The target is an archaeal zinc-binding protein.

Target sequence: MTKKVVVLPCSGVGKVYGTISREAAYKAVEELEPEKTSITCLPLLVMGDENAEKMVQGSPCIVINGCPSACATLATKKAGGNIVQIIDVTKMLKENRDLKPNQMAIRELDPKGKKLAEIIAEKISQEVDRILDSDKEGGG

Starting minibinder sequence: NHRVEVRKLKDSGNIRFRQVRIPINFSAREINATLDEVAEQALEELGDDDGHLEIKYKLDGNYLAATIKAIQ

Predicted starting complex, target first:
Amino acid sequence: MTKKVVVLPCSGVGKVYGTISREAAYKAVEELEPEKTSITCLPLLVMGDENAEKMVQGSPCIVINGCPSACATLATKKAGGNIVQIIDVTKMLKENRDLKPNQMAIRELDPKGKKLAEIIAEKISQEVDRILDSDKEGGG
Amino acid sequence: NHRVEVRKLKDSGNIRFRQVRIPINFSAREINATLDEVAEQALEELGDDDGHLEIKYKLDGNYLAATIKAIQ
């Protein structure tokens, strides 16, 4: 069994940076690194769902925070997860200031929000590869 | 019977309430999309998109239950 990295985006319900965090995670897990990643649902983790807790305890975790409260970081630490990388959406925005999203485009991101999510997804993919390269396993 | 259930609760001045129950076997995408949809409905009822949300979660058997409170 190949080792996987668990990706934990901020839930951020009703907030554009929460949507960006989640869309970036979805792209990384579903498109860029589907064989190397899995994703967990932060509300379920916060509430102690057994499957969510087992997932974060069994694999290295990348968390994506969309707000200063760092809810994904706190929830993952509380569940006993091994956080190996933290990505901050607002830091990524500071590095890409032309991509400030429409705050009201929450359920469906505007083009700037979609592009920011793509950039964050690429960062997640890079971090997944870095983490797994440092944890070399025998090939199939 | 694995369906999303949504209830509107009583309004009070600048507060709008929704309760939603989501099966825990839904994907992360489905759960969060449902939460966003219900939250958006509550915020739209305020008539002002500047409101903020307070959300309380509860595991209730095979459901994630959320009480969503939109406050202006």

All structures and outcomes here are computed predictions, and none has been measured in an experiment.

The first mutant is L59K. Leu59, on the binder's third strand, rests against the target's Met47 and Asp49. Compared with the starting design, L59K produces much tighter predicted binding, and it becomes the incumbent, the best design so far and the one on which the next edits are made. Lys59 still lies against Met47, while binder residues Ile24, Ala28 and Ile31 gain contacts with target residues Met47, Ile39 and Pro43, respectively. Lysine probably suits this spot because its hydrocarbon stem can cover methionine while its positive tip complements the acidic residues nearby, although no salt bridge appears.

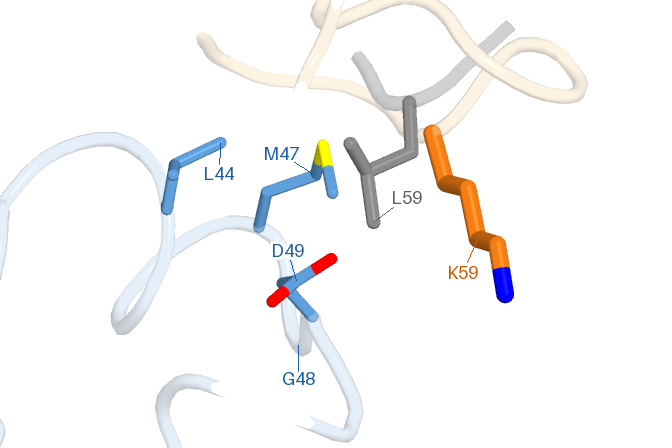
L59K, with the old side chain in gray, the new one in orange, and target residues Leu44, Met47, Gly48 and Asp49 in blue. The close-ups each come from a single predicted structure, whose polar contacts are dashed; the discussion ignores those that don't recur across predictions.

L53R+I55K+L64I changes three binder strand residues. Leu53 grazes the target's Val13 and Gly14, Ile55 sits on Val13, and Leu64 meets the target's Pro43, Leu44 and Met47. One would expect this mutant to bind far more weakly than the incumbent. Arg53 ends up near the target's positive Lys15, Lys55 brings a charge to Val13, and both Ile64 and the binder's Asn32 lose Pro43. Repulsion and poorer packing are both plausible causes, and their shares cannot be separated.

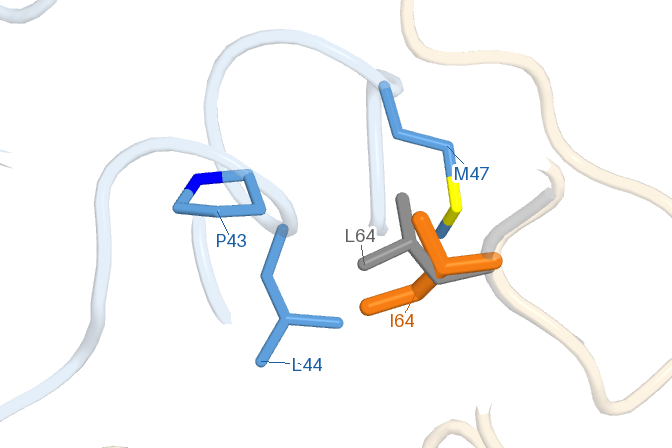
L64I beside target residues Pro43, Leu44 and Met47.

A39L enlarges a residue of the binder's helix that only brushes the target's Val13. The edit is expected to lower affinity for the target. Leu39 now presses against Val13, as does the binder's Asp36, so the contacts alone do not explain the loss. There may be too little room here for a larger side chain to settle comfortably.

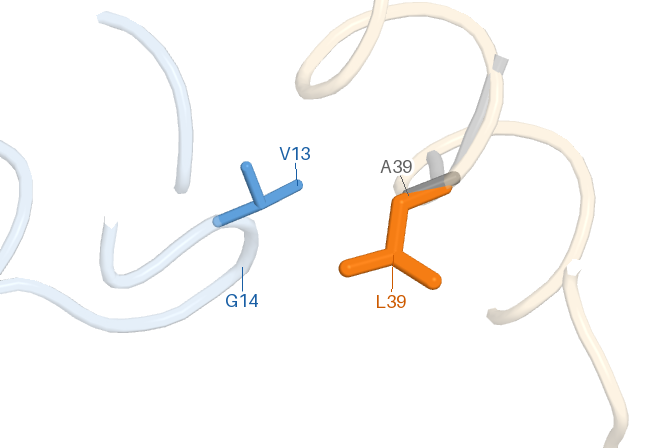
A39L beside target residues Val13 and Gly14.

I24W+D36I+Y57I spans a loop, the helix and a strand of the binder. Ile24 touches the target's Leu44 and Met47, and Tyr57 covers the target's Pro43, Val46 and Met47. Asp36 makes a hydrogen bond to the Gly14 backbone, a salt bridge to Arg22 and a contact with Arg107, all on the target. Note that these edits are expected to weaken the complex greatly. The mutant cannot be placed reliably on the target, so its contacts are unknown. Removing polar bonds and an aromatic cover at once may be too much.

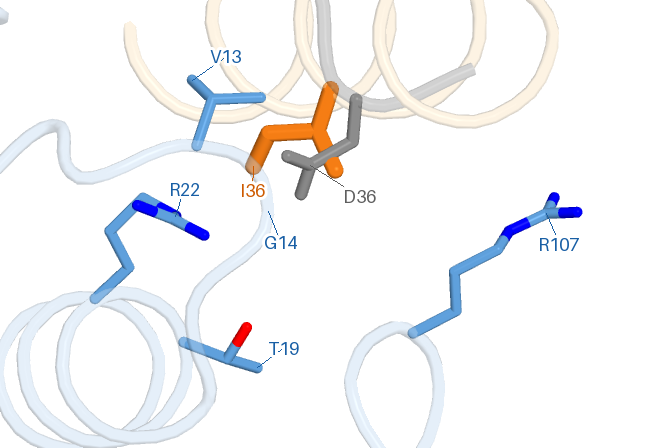
D36I with target residues Val13, Gly14, Thr19, Arg22 and Arg107.

K59F puts an aromatic ring in place of the binder lysine that lies along the target's Met47. Judged against the incumbent, it confers greatly diminished predicted binding. Phe59 reaches the target's Leu44, Met47 and Asp49, but binder residues Ile24, Ile31 and Tyr57 lose hold of target residues Met47, Pro43 and Val46, respectively. The ring seems to make its own contacts at its neighbors' expense, and it also removes the positive charge.

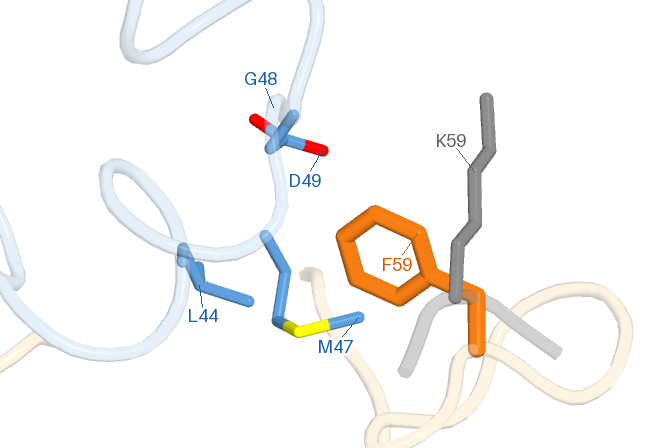
K59F beside target residues Leu44, Met47, Gly48 and Asp49.

In L43R+D49L+K59R, the binder's helix residue Leu43 and loop residue Asp49 have no lasting contact to begin with, while Lys59 touches the target's Met47. Compared with the incumbent, the combination produces tighter predicted binding and is carried forward. Arg43 hydrogen-bonds to the backbone of the target's Gly14, and Arg59 keeps Met47 while adding a salt bridge to the target's Asp49. Leu49 finds no steady partner, and the binder's Arg29 loses its bridge to the target's Glu23. The new arginine bonds are a likely source of the gain, though no edit is tested alone.

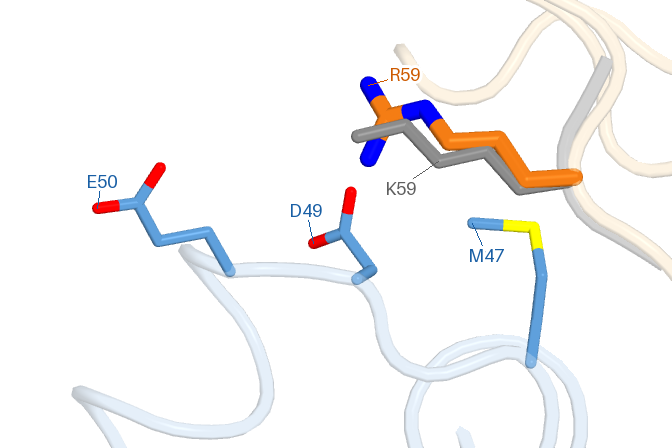
K59R beside target residues Met47, Asp49 and Glu50.

E40L replaces a glutamate on the binder's helix that lies against the target's Arg107 and forms a salt bridge with it. One would expect this mutant to bind about as tightly as the incumbent, which stays. Leu40 touches the target's Ala105 and Arg107, while the binder's Glu37 and Glu44 take up salt bridges to that arginine. These neighboring acids apparently make up for the lost one.

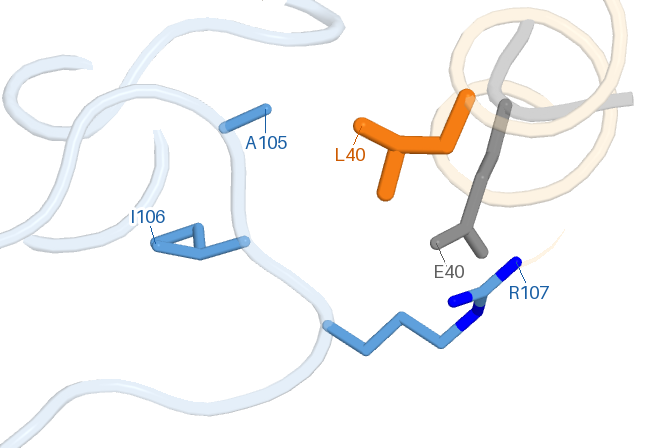
E40L beside target residues Ala105, Ile106 and Arg107.

I31F alters a binder helix residue nestled among the target's Cys41, Pro43 and Leu44. It is expected to lower affinity sharply. Phe31 retains only Cys41. The adjacent binder residue Asn32 loses Pro43 and its hydrogen bond to the target's Ser11, and the binder's Ile24 leaves the target's Met47. A new backbone hydrogen bond from binder Ala28 to target Tyr26 does not compensate. The ring is probably too bulky for the space that isoleucine fills.

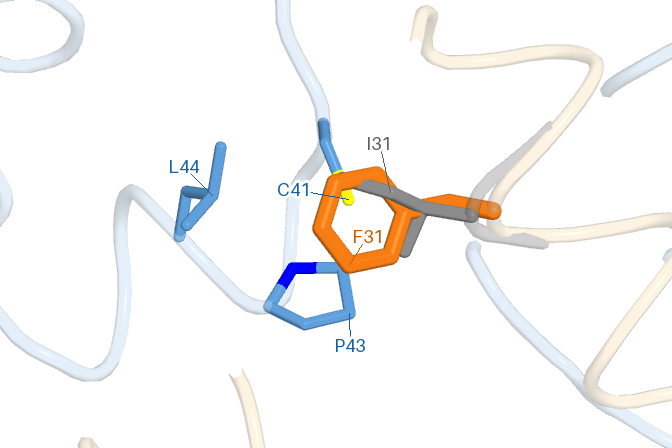
I31F beside target residues Cys41, Pro43 and Leu44.

L35W+Y63L+L64W involves the binder's helix and fourth strand. Leu35 touches the target's Val13 and Pro43, Tyr63 skims the target's Met47, and Leu64 lies on the target's Pro43, Leu44 and Met47. The combination is expected to weaken the complex severely. No trustworthy bound arrangement emerges, so the cause is uncertain, but tryptophans could well overfill a surface that the leucines already cover.

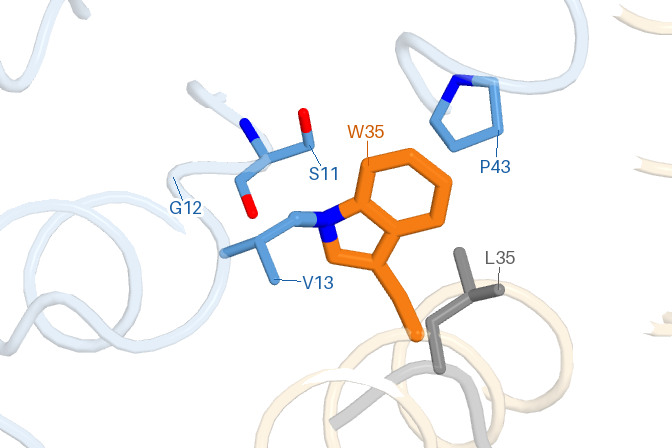
L35W with target residues Ser11, Gly12, Val13 and Pro43.

A28V+E40L+R59K changes the binder's Ala28, a helix residue facing the target's Ile39 and Cys41, along with Glu40 and Arg59, which pair with the target's Arg107 and Asp49. Judged against the incumbent, it confers no clear change in predicted binding and is not kept. Val28 adds the target's Thr40, Leu40 stays on Arg107 as the binder's Glu44 bridges to it, and Lys59 touches the target's Met47 without a salt bridge. Small gains and losses may cancel, or each edit may matter little.

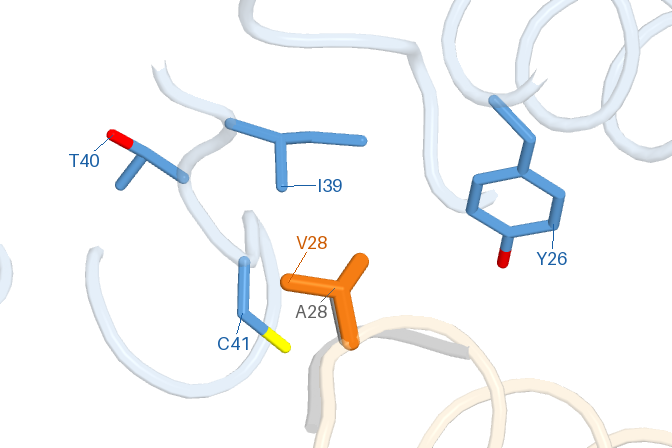
A28V beside target residues Tyr26, Ile39, Thr40 and Cys41.

D36Q neutralizes and lengthens the binder aspartate that bonds to the target's Gly14 backbone and Arg22. Compared with the incumbent, it produces roughly equivalent predicted binding and is set aside. Gln36 hydrogen-bonds to the backbones of the target's Gly14 and Ile106, which may offset the missing Arg22 salt bridge. Elsewhere, the binder's Glu37 and Glu44 replace Glu40 in bridging to the target's Arg107, and binder Arg59 loses its bridge to target Asp49.

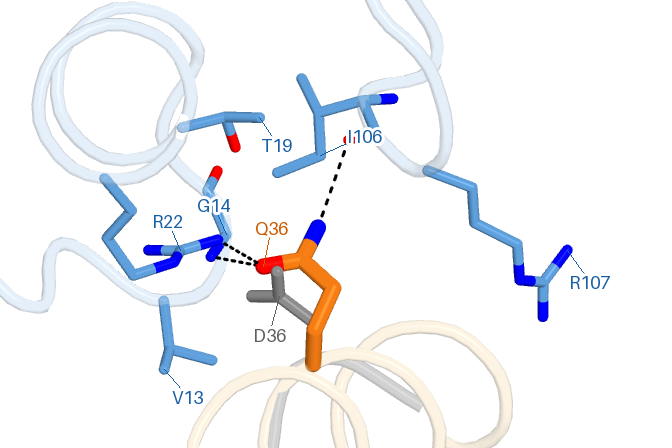
D36Q among target residues Val13, Gly14, Thr19, Arg22, Ile106 and Arg107.

F17E+D36Q+E40L replaces the binder acids that pair with the target's Arg22 and Arg107, together with Phe17, a residue on the binder's second strand with no stable target contact. One would expect this mutant to bind more tightly, and it becomes the incumbent. Gln36 now touches the target's Val13 and hydrogen-bonds to its Thr19 and Arg22. Leu40 lies on the target's Ile106 and Arg107, with the binder's Glu37 and Glu44 supplying salt bridges to the latter. Since D36Q and E40L each change little alone, they may cooperate, or Glu17 may help indirectly despite having no steady contact.

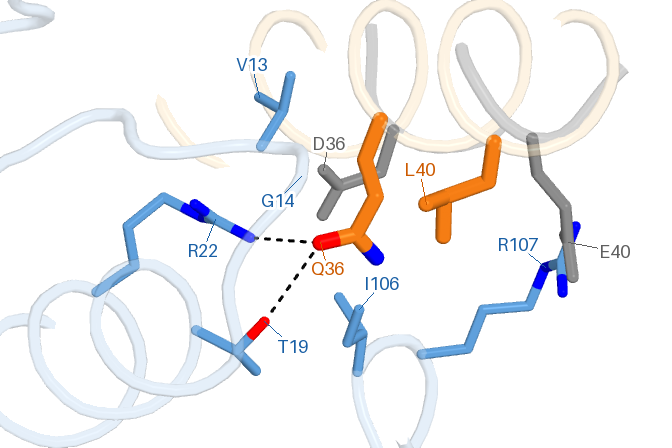
D36Q+E40L among target residues Val13, Gly14, Thr19, Arg22, Ile106 and Arg107.

In L49P+R59K+A70L, the binder's Leu49 starts out grazing the target's Met104, Arg59 engages the target's Met47 and Asp49, and Ala70, on the fourth strand, has no regular partner. These edits are expected to lower affinity. Pro49 only brushes the target's Ala105, Lys59 lacks the salt bridge, and Leu70 adds no steady contact. The lost bridge may contribute, but R59K is tolerated in an earlier combination, so a stiffer loop or extra bulk at position 70 could also be responsible.

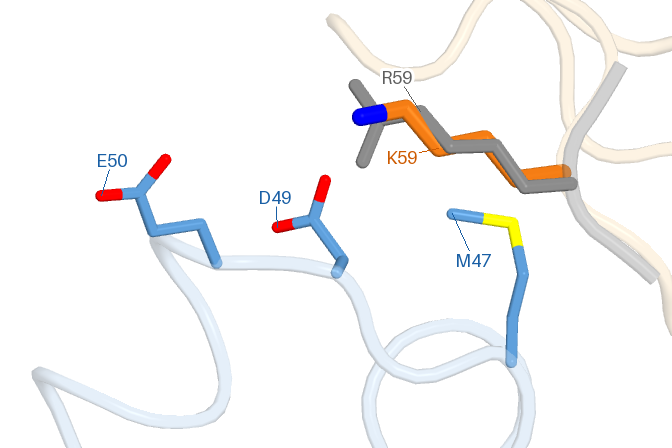
R59K beside target residues Met47, Asp49 and Glu50.

R29V shortens an arginine on the binder's helix that lies against the target's Tyr26 and forms a salt bridge with its Glu30. Note that R29V is expected to weaken the complex. Val29 keeps the tyrosine contact but cannot pair with the glutamate. With no other contacts changing, the lost salt bridge is the simplest explanation, although valine is also less at home in a helix.

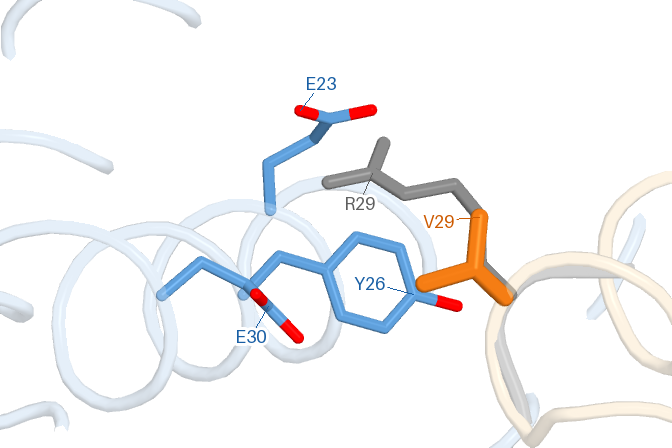
R29V beside target residues Glu23, Tyr26 and Glu30.

A39K+R43A+R59V alters the binder's Ala39, close to the target's Val13, and the arginines that bond to the target's Gly14 backbone and Asp49. Judged against the incumbent, it confers much poorer predicted binding. Lys39 touches Val13 and hydrogen-bonds to its backbone, but both arginine bonds vanish. Val59 keeps the target's Met47, while other packing on Met47 and on the target's Pro43 thins. Lost polar bonds and crowding at position 39, as suspected for leucine there, may both contribute.

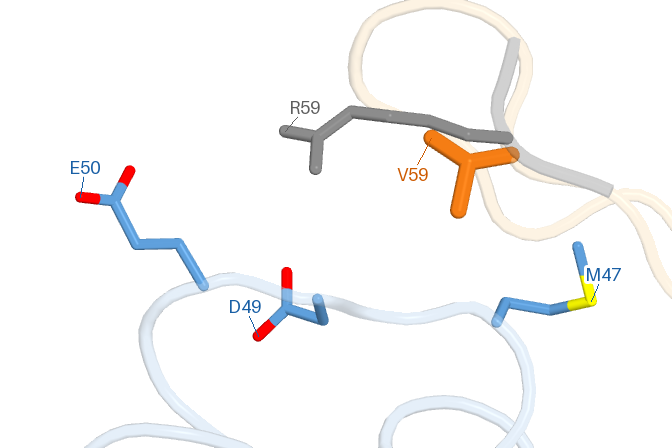
R59V beside target residues Met47, Asp49 and Glu50.

Q36R+K58E+N62D changes the binder's Gln36, which meets the target's Val13, Thr19 and Arg22, and two peripheral binder residues. Lys58 skims the target's Met47, and loop residue Asn62 has no steady contact. The edits produce about the same predicted binding as the incumbent and are not adopted. Arg36 keeps Val13 and hydrogen-bonds to the backbones of the target's Ile106 and Arg107, perhaps balancing repulsion from Arg22. Glu58 and Asp62 remain peripheral.

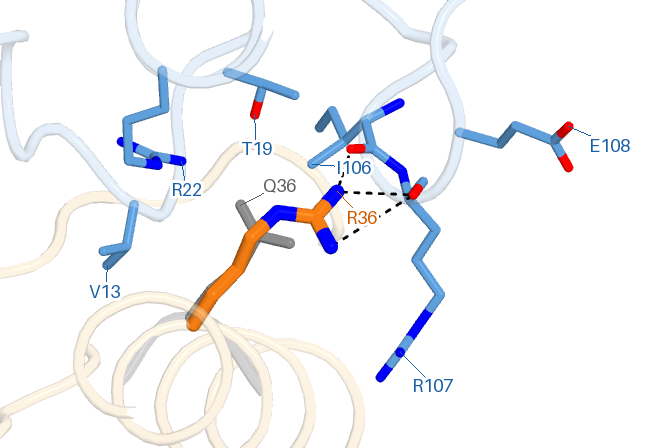
Q36R among target residues Val13, Thr19, Arg22, Ile106, Arg107 and Glu108.

A28V now appears alone, in a design where the binder's Ala28 touches the target's Cys41. One would expect the mutant to bind about as tightly as the incumbent, so alanine stays. Val28 spreads across the target's Ile39, Thr40 and Cys41, but the binder's Ile31 loses the target's Pro43. Packing seems to be traded from one spot to another without net benefit.

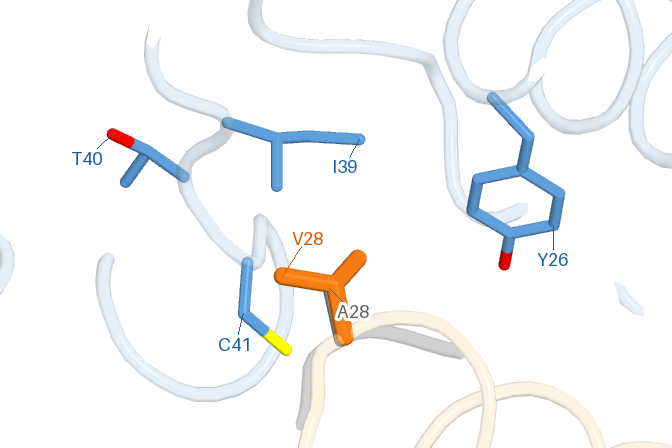
A28V with target residues Tyr26, Ile39, Thr40 and Cys41.

E44I+D50E+K58R affects the binder's Glu44, which bridges from the helix to the target's Arg107, its Asp50, which reaches from a loop to the target's Met104, and its Lys58, at the fringe of the target's Met47. The set is expected to lower affinity. Ile44 has no lasting contact, whereas Glu50 and Arg58 behave like their predecessors. The binder's Gln36 also loses the target's Val13 and Thr19. The missing salt bridge is a reasonable suspect, though it is not isolated.

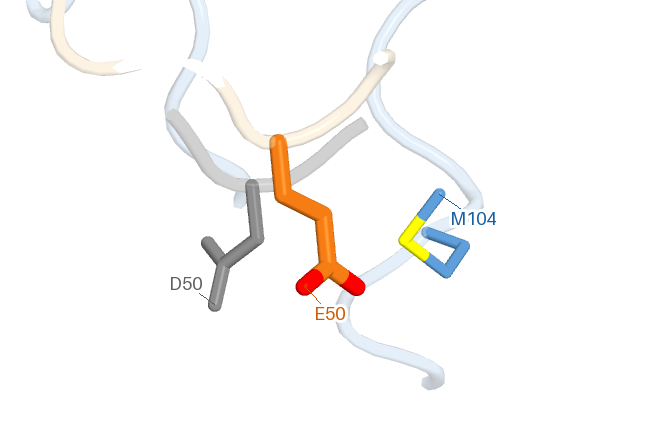
D50E beside target residue Met104.

R43Y replaces the binder arginine that hydrogen-bonds to the backbone of the target's Gly14. It is expected to weaken the complex. Tyr43 makes no steady contact, and the binder's Asp50 slips off the target's Met104. Leucine and alanine also fail to engage the target from here, which suggests that the position benefits from a long, flexible hydrogen-bond donor.

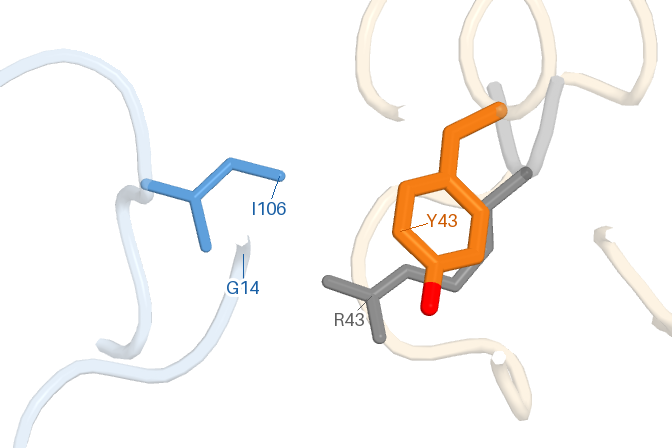
R43Y with target residues Gly14 and Ile106.

The best design overall is the incumbent established by F17E+D36Q+E40L. Relative to the start it carries F17E+D36Q+E40L+L43R+D49L+L59R, and it is predicted to bind far more tightly, with a confidently modelled interface.

Its sequence is: NHRVEVRKLKDSGNIRERQVRIPINFSAREINATLQEVALQAREELGDLDGHLEIKYKRDGNYLAATIKAIQ

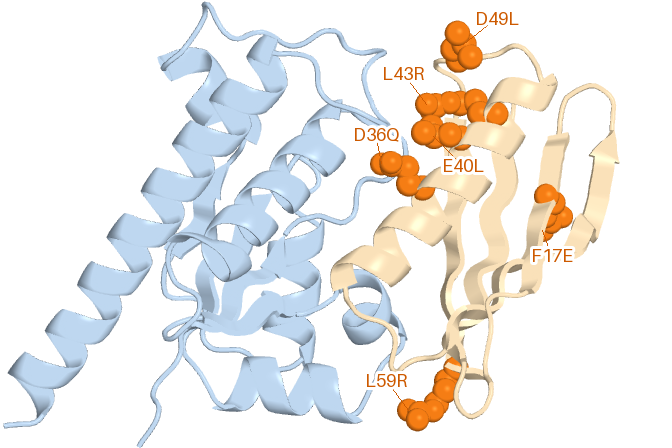
The final complex, with the target in pale blue, the binder in pale orange, and side chains that differ from the start as orange spheres.

The predictions favor a binder that covers the target's Val13, Cys41, Pro43, Leu44, Val46 and Met47 with closely fitting hydrophobic side chains. On the binder these are Ile24, Ile31, Leu35, Ile55, Tyr57 and Leu64, with Asn32 bonding to the target's Ser11 alongside. Most are varied only in combinations, so the clearest evidence is for isoleucine over phenylalanine at position 31. Binder position 39 does best as alanine, while position 28 accepts alanine or valine.

Around this core, the predictions favor long polar side chains matched to the target's charges and exposed backbone. Binder position 59 prefers lysine or arginine beside the target's Met47 and Asp49. Arginine suits position 29, facing the target's Glu30, and position 43, reaching the target's Gly14. The binder's Gln36 and Leu40 are favored as a set with Glu17, with Glu37 and Glu44 left in place to pair with the target's Arg107. The changes to avoid are extra bulk in the core, a neutral hydrophobic residue at position 59, removal of a salt bridge with nothing to replace it, and probably positive charge near the target's Lys15.